Biochemist: This site on bacterial leucyl/phenylalanyl-tRNA--protein transferase mixes strands and loops, with aromatic side chains among charged ones. How does a 69-residue minibinder meet a surface both oily and polar?

The target: MRPIQRIRDEDGIPVSPARVLRSYMERCFPMSDHREGKIFWVRPTERAIITWDCYRIPRSLRRSLKKTTLRFTTDVAFGAVIEACAARHETWISHDIEQLFRQLHNIGLAHSVEAWDEAGRLVGGIYGLVVGGIFAGESMFHLETGAGKMCIVALIEHLQSLGFSALDCQQQTPHMEMFGAQLIRDDVYSMMVASSTPPGGWDESRFPAHPG

The starting binder: PLENEEVRKFLKEKGIKVEDLEKLKPDILVDFSKGKEYEAFLYLDEENRFVLIAIDKDENLDKIALLRK

Predicted structure:
Amino acid sequence: MRPIQRIRDEDGIPVSPARVLRSYMERCFPMSDHREGKIFWVRPTERAIITWDCYRIPRSLRRSLKKTTLRFTTDVAFGAVIEACAARHETWISHDIEQLFRQLHNIGLAHSVEAWDEAGRLVGGIYGLVVGGIFAGESMFHLETGAGKMCIVALIEHLQSLGFSALDCQQQTPHMEMFGAQLIRDDVYSMMVASSTPPGGWDESRFPAHPG
Amino acid sequence: PLENEEVRKFLKEKGIKVEDLEKLKPDILVDFSKGKEYEAFLYLDEENRFVLIAIDKDENLDKIALLRK
């Protein structure tokens, strides 16, 4: 029988799911420098944010969504999604971070979107955390071209239906820019989080089986 | 932060050209560690890999890593 393991950051301070949530509300998130590494905390000076008035779906992705045979779900395989995101030689998702996000999922605050092929294999996904009325997208993976981007479309449609205010992408990348992500300063992000209204819950029955 | 000798050694060991990072605008973060605040620089490439460099105000290196988003 294994004892319940207490997670500590690089300064030896305990890390709980509650501390992670408070840290996100204070615009800090955890990172590690390798899979077995200790957690350290960072606060970005700028963040890439997708608001619904700036959100767009690239034309080529819209065409792919119409033709895809992939199926999309939410919260069916959170563990498999985060494992796939962490299954890299050089990952910021340490075992400790993964364990904390699994706990956050178990209490209904971290969520995933999954893409499945016709054989029922998991071929793409994204997971993230509810931060007030904003959803912080943490990481994504794909095994088939476009599967991750299609998960983003499904996620955003779901967030809109649930009454979220925005998707927090954290870093600006060309891929996020194509979806309409914009850099905002930390003080603006702070006001967005403070003024956001938490949705009532993650109602899976509203999830778009055929996004786009 | 790319002028730091320990950083240059790390990049050379990883086969990363300093010139390739000099072309990028890094994301800048505050790293809270050991009762201190460090500037952390994230240089993100086109393949969602990034180089993390955390340096204190005295230019002492705290962390350097090659990571994948």
């Amino acid at each position: 029988m294994r004892p319940i393991q207490r997670i500590r950051d690089e300064d030896g301070i305990p890390v709980s799911p509650a501390r992670v949530l408070r840290s996100y509300m204070e615009r800090c998130f955890p990172m590690s420098d390798h899979r077995e590494g200790k957690i350290f905390w960072v606060r970005p000076t700028e963040r890439a944010i997708i608001t619904w008035d700036c959100y767009r779906i690239p034309r080529s992705l819209r065409r792919s969504l119409k033709k895809t045979t992939l199926r999309f779900t939410t919260d069916v395989a959170f563990g498999a999604v985060i494992e796939a995101c962490a299954a890299r030689h050089e990952t910021w998702i340490s075992h400790d971070i993964e364990q904390l996000f699994r706990q956050l999922h178990n209490i209904g605050l971290a969520h995933s979107v999954e893409a499945w092929d016709e054989a029922g294999r998991l071929v793409g996904g994204i997971y993230g955390l509810v931060v007030g009325g904003i959803f912080a997208g943490e990481s994504m993976f794909h095994l088939e071209t476009g599967a991750g981007k299609m998960c983003i479309v499904a996620l955003i449609e779901h967030l809109q239906s649930l009454g979220f205010s925005a998707l927090d992408c954290q870093q600006q990348t060309p891929h996020m820019e194509m979806f309409g992500a914009q850099l905002i300063r930390d003080d603006v992000y702070s006001m967005m989080v403070a003024s956001s209204t938490p949705p009532g819950g993650w109602d899976e029955s509203r999830f778009p089986a055929h996004p786009g | 932060p790319l002028e730091n000798e320990e950083v240059r050694k790390f990049l050379k060991e990883k086969g990363i050209k300093v010139e390739d990072l000099e072309k990028l605008k890094p994301d800048i973060l505050v790293d809270f560690s050991k009762g201190k605040e460090y500037e952390a620089f994230l240089y993100l490439d086109e393949e969602n890999r990034f180089v993390l460099i955390a340096i204190d105000k005295d230019e002492n290196l705290d962390k350097i890593a090659l990571l994948r988003k």

Structural biologist: Every structure and binding effect here is computed, not measured. The binder's first strand pairs with the target's backbone at Arg43 and Thr45, while its fourth meets the loop around target Glu90. Each variant is compared with the parent sequence, the best so far.

Biochemist: Binder Val30 shares a backbone hydrogen bond with target Arg43, and binder Lys63 forms a salt bridge with target Glu10 while resting on Phe40. Does V30Q with K63M cost any binding?

Structural biologist: Yes, binding is predicted to weaken, and no reliable pose emerges. Methionine cannot keep the salt bridge, but either mutation could be responsible.

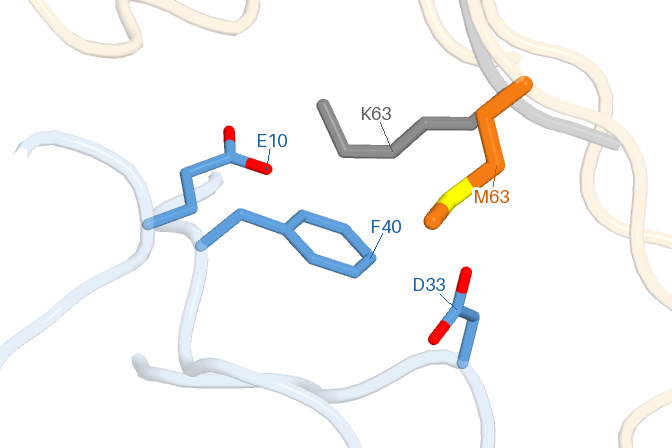
K63M laid onto the earlier design's pose, with the old side chain gray, the new one orange, and target Glu10, Asp33 and Phe40 blue. The close-ups each come from a single predicted structure, whose polar contacts are dashed; a bond that most other predictions lack is treated as absent in the text.

Biochemist: What do you expect from V30D alone, at that backbone link to target Arg43?

Structural biologist: Probably weaker binding. The binder's placement becomes uncertain, perhaps because aspartate is charged and a poor strand former.

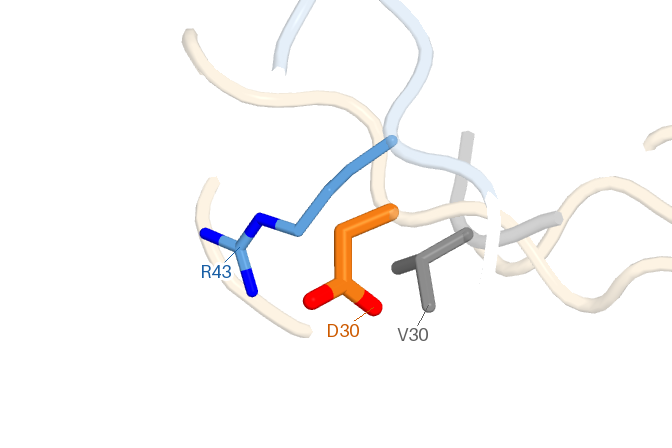
V30D beside target Arg43.

Biochemist: Binder Ile28 hydrogen-bonds through its backbone to target Thr45, and Leu44, on the second strand, touches target Thr173. Is I28Q with L44F a gain or a loss?

Structural biologist: Seemingly neither; the prediction is a wash. Gln28 keeps the backbone bonds, which need no particular side chain, and Phe44 lies against target Gln171.

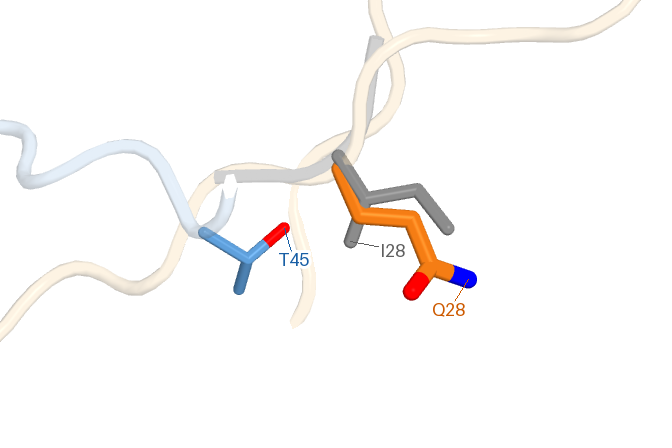
I28Q beside target Thr45.

Biochemist: Binder Leu52, on the third strand, contacts target Phe40, and the terminal Lys69 hydrogen-bonds to target Gln171. Does L52M with K69R cost anything?

Structural biologist: No, predicted binding holds. Met52 still meets Phe40, while Arg69 hydrogen-bonds to target Ser139 and Gln171 and touches Thr173. The added contacts bring no evident benefit.

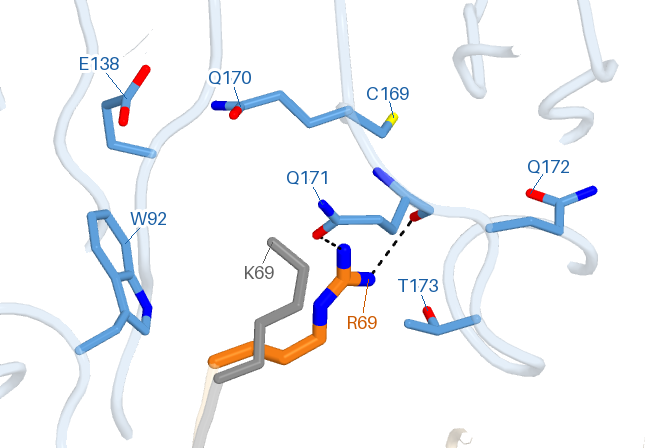
K69R with target residues including Trp92, Gln171 and Thr173.

Biochemist: Binder Leu29 nestles among target Phe29, Val42, Arg43 and Pro44, and binder Leu66 leans on target Glu90. What should L29F with L66K do?

Structural biologist: Binding is expected to weaken. No dependable pose results; a rigid ring might crowd the paired strands, though the lysine could also contribute.

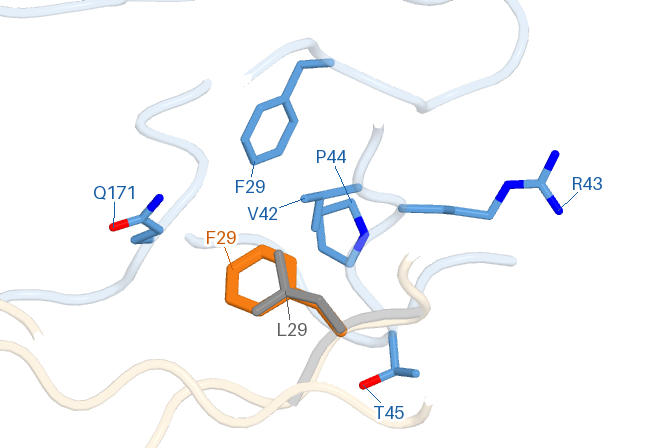
L29F among target Phe29, Val42, Arg43 and Pro44.

Biochemist: Is L44Y, replacing the binder leucine against target Thr173, a gain or a loss?

Structural biologist: Neither, as modelled. Tyr44 meets target Gln171, and binder Lys14 gains a salt bridge to target Glu90. However, binder Leu52 leaves target Phe40 and binder Lys69 loses its bond to Gln171, so the changes may cancel.

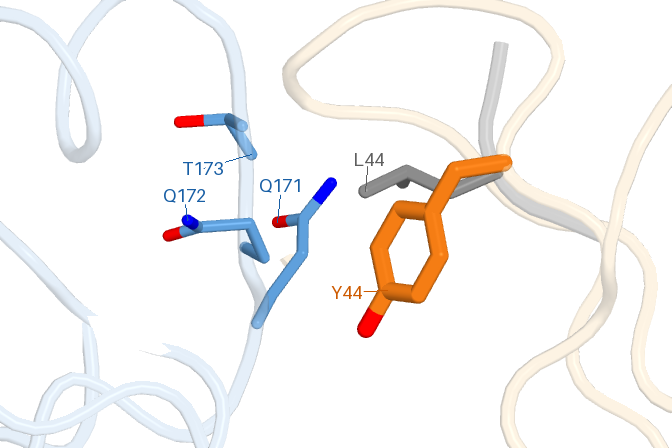
L44Y near target Gln171, Gln172 and Thr173.

Biochemist: Binder Leu67, on the fourth strand, sits against target Asp33 and Trp92. Does L67Y cost us binding?

Structural biologist: No, computed binding stays about level. Tyrosine additionally reaches target Met31 and Thr91 and hydrogen-bonds to the backbone of Ser32. Among other shifts, binder Phe50 trades target Met31 and Trp92 for Gln171, so the new ring may largely displace existing contacts.

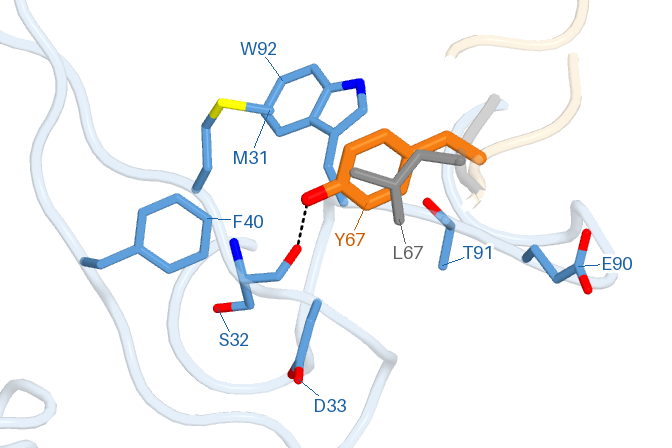
L67Y among target Met31, Ser32, Asp33, Thr91 and Trp92.

Biochemist: What about L29F, in that cluster around target Val42, together with K34R, where a binder loop touches target Asp11?

Structural biologist: Predicted binding drops, with no trustworthy pose. Both variants containing L29F fare worse, which casts suspicion on the phenylalanine without isolating it.

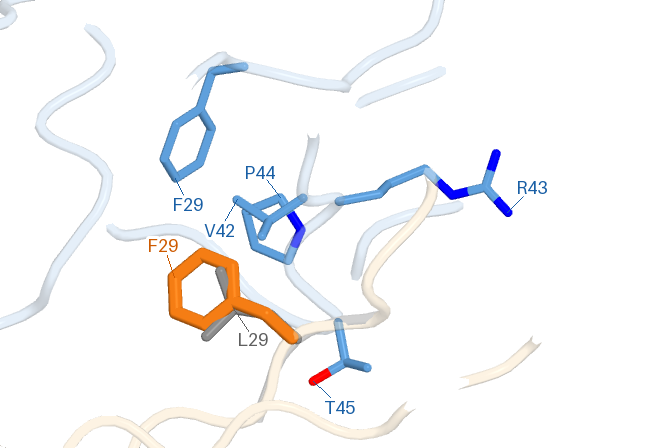
L29F with target Phe29, Val42, Arg43, Pro44 and Thr45.

Biochemist: K63Y replaces the binder lysine that contacts target Glu10 and Phe40. Gain or loss?

Structural biologist: A predicted loss, so the start remains the parent sequence. The pose is unresolved, but neither tyrosine nor methionine carries a positive charge, suggesting that the salt bridge matters.

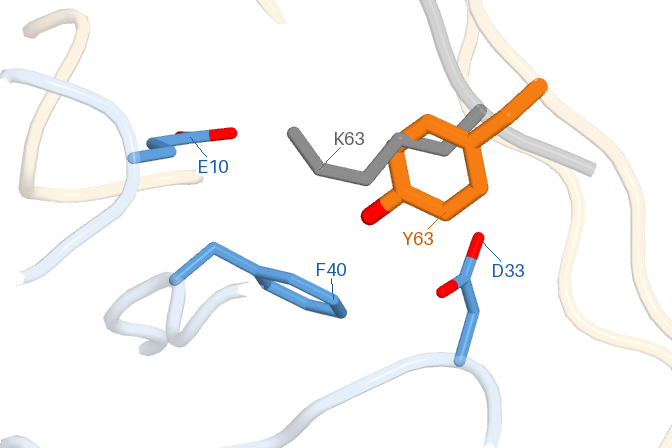
K63Y near target Glu10, Asp33 and Phe40.

Biochemist: Binder Asp31, on the first strand, lies near target Glu10, another acid. Does D31Y cost anything?

Structural biologist: No, it brings a large predicted gain and becomes the parent sequence. Tyr31 rests on target Phe40. Binder Phe32 now meets target Trp41 and Val42, and binder Ile28 settles against target Thr45, although binder Phe50 loses target Trp92. The mutation probably relieves charge repulsion and buries aromatic surface, seating the whole strand more closely.

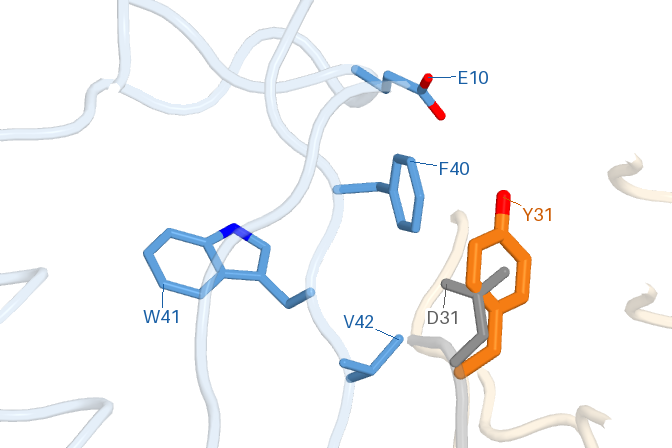
D31Y with target Glu10, Phe40, Trp41 and Val42.

Biochemist: Binder Asp27 only grazes target Gln171, and binder Leu67 still contacts target Asp33 and Trp92. What do you expect of D27Q with L67W?

Structural biologist: Stronger binding is predicted, and both carry forward. Gln27 lies against Gln171. Trp67 spreads across target Met31, Phe40, Glu90, Thr91 and Trp92, hydrogen-bonding to the backbone of Ser32 and Asp33. Binder Arg68 loses its contact with target Arg88, and binder Lys69 its bond to Gln171. A broad indole with a hydrogen-bond donor plausibly fits better than leucine or tyrosine, but neither mutation can be credited alone.

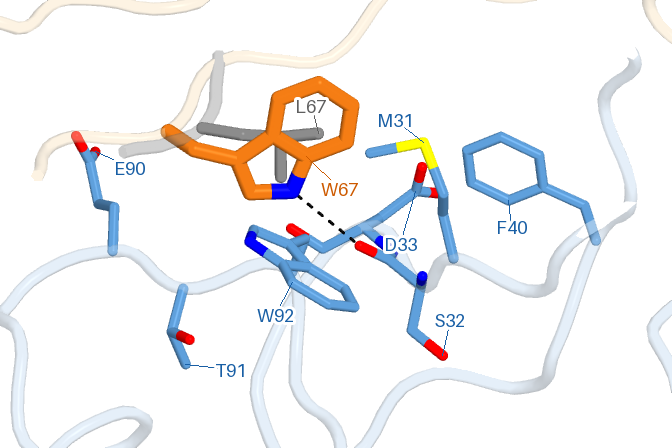
L67W among target Met31, Ser32, Asp33, Phe40 and Trp92.

Biochemist: Is V30Y, at the binder's backbone pairing with target Arg43, a gain or a loss?

Structural biologist: A loss, as computed, so valine stays. Tyr30 keeps the pairing and touches target Thr45, while binder Lys14 and Leu44 pick up target Glu90 and Thr173, respectively. These contacts do not explain the decline.

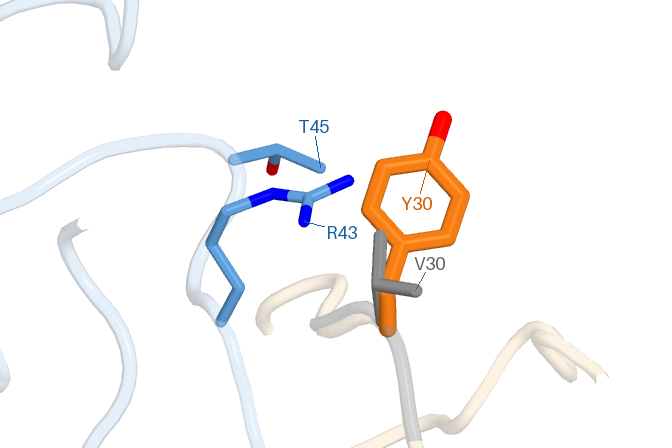
V30Y beside target Arg43 and Thr45.

Biochemist: Binder Leu52 touches target Phe40, while Asp62, on the fourth strand, has no lasting target contact. Does L52F with D62V cost binding?

Structural biologist: No, predicted binding improves, and both enter the parent sequence. Phe52 spans target Phe40 and Val42; Val62 still has no consistent partner. Binder Gln27 gains a hydrogen bond to the backbone of target Gln170, binder Tyr31 gains one to target Glu10, and binder Trp67 presses on target Ser32. The larger ring may cover the hydrophobic patch better, though valine could also help by stabilizing its strand.

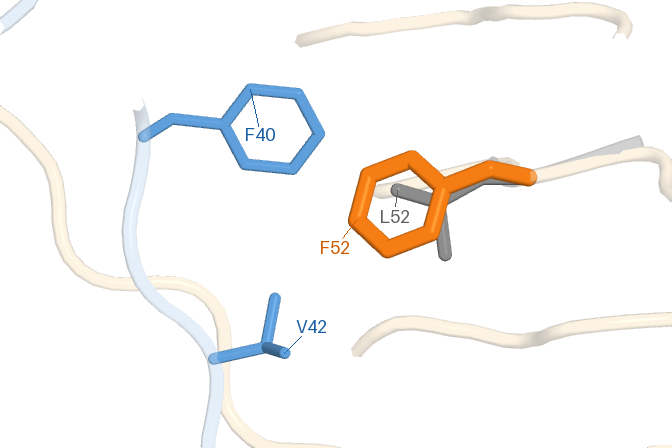
L52F beside target Phe40 and Val42.

Biochemist: Binder Lys25 sits in a loop without persistent target contacts, and Val30 pairs with target Arg43. What should K25S with V30L do?

Structural biologist: Probably nothing to modelled binding, so neither is kept. Ser25 remains unengaged, and Leu30 preserves the backbone bond.

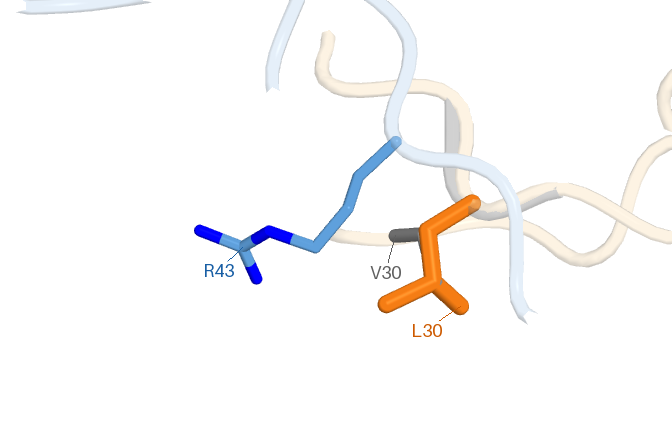
V30L beside target Arg43.

Biochemist: And V30I, at the same link to target Arg43: gain or loss?

Structural biologist: A wash in the predictions, leaving the parent sequence unchanged. The backbone bond persists, and isoleucine, branched and hydrophobic like valine, presumably suits the strand equally well.

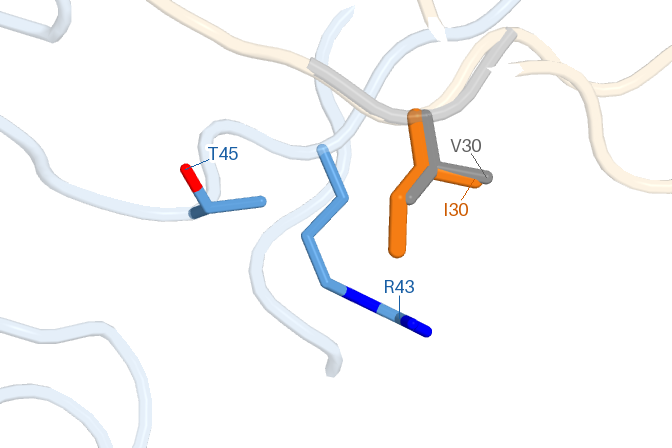
V30I beside target Arg43 and Thr45.

Biochemist: Which design is best overall?

Structural biologist: The one carrying D27Q, D31Y, L52F, D62V and L67W. It is predicted to bind far better than the start, with a confidently modelled interface.

Its sequence: PLENEEVRKFLKEKGIKVEDLEKLKPQILVYFSKGKEYEAFLYLDEENRFVFIAIDKDENLVKIALWRK

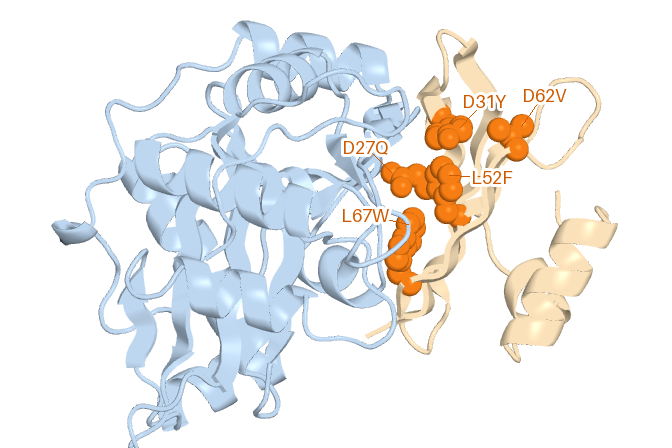
The final complex, with the target pale blue, the binder pale orange, and side chains that differ from the start as orange spheres.

Biochemist: So what does this target want from a binder?

Structural biologist: The predictions favor backbone pairing from binder Ile28, Val30 and Phe32 to target Thr45, Arg43 and Trp41, and from binder Arg68 to target Glu90. Around target Phe40 they favor aromatic binder residues: most clearly Tyr31, with Phe52 and Trp67 each supported only alongside another mutation. They also favor keeping binder Lys63 opposite target Glu10 and Asp33, leucine at binder position 29, and valine, isoleucine or leucine at 30. On the binder, they argue against an acid at 31, aspartate or tyrosine at 30, losing the positive charge at 63, and probably phenylalanine at 29.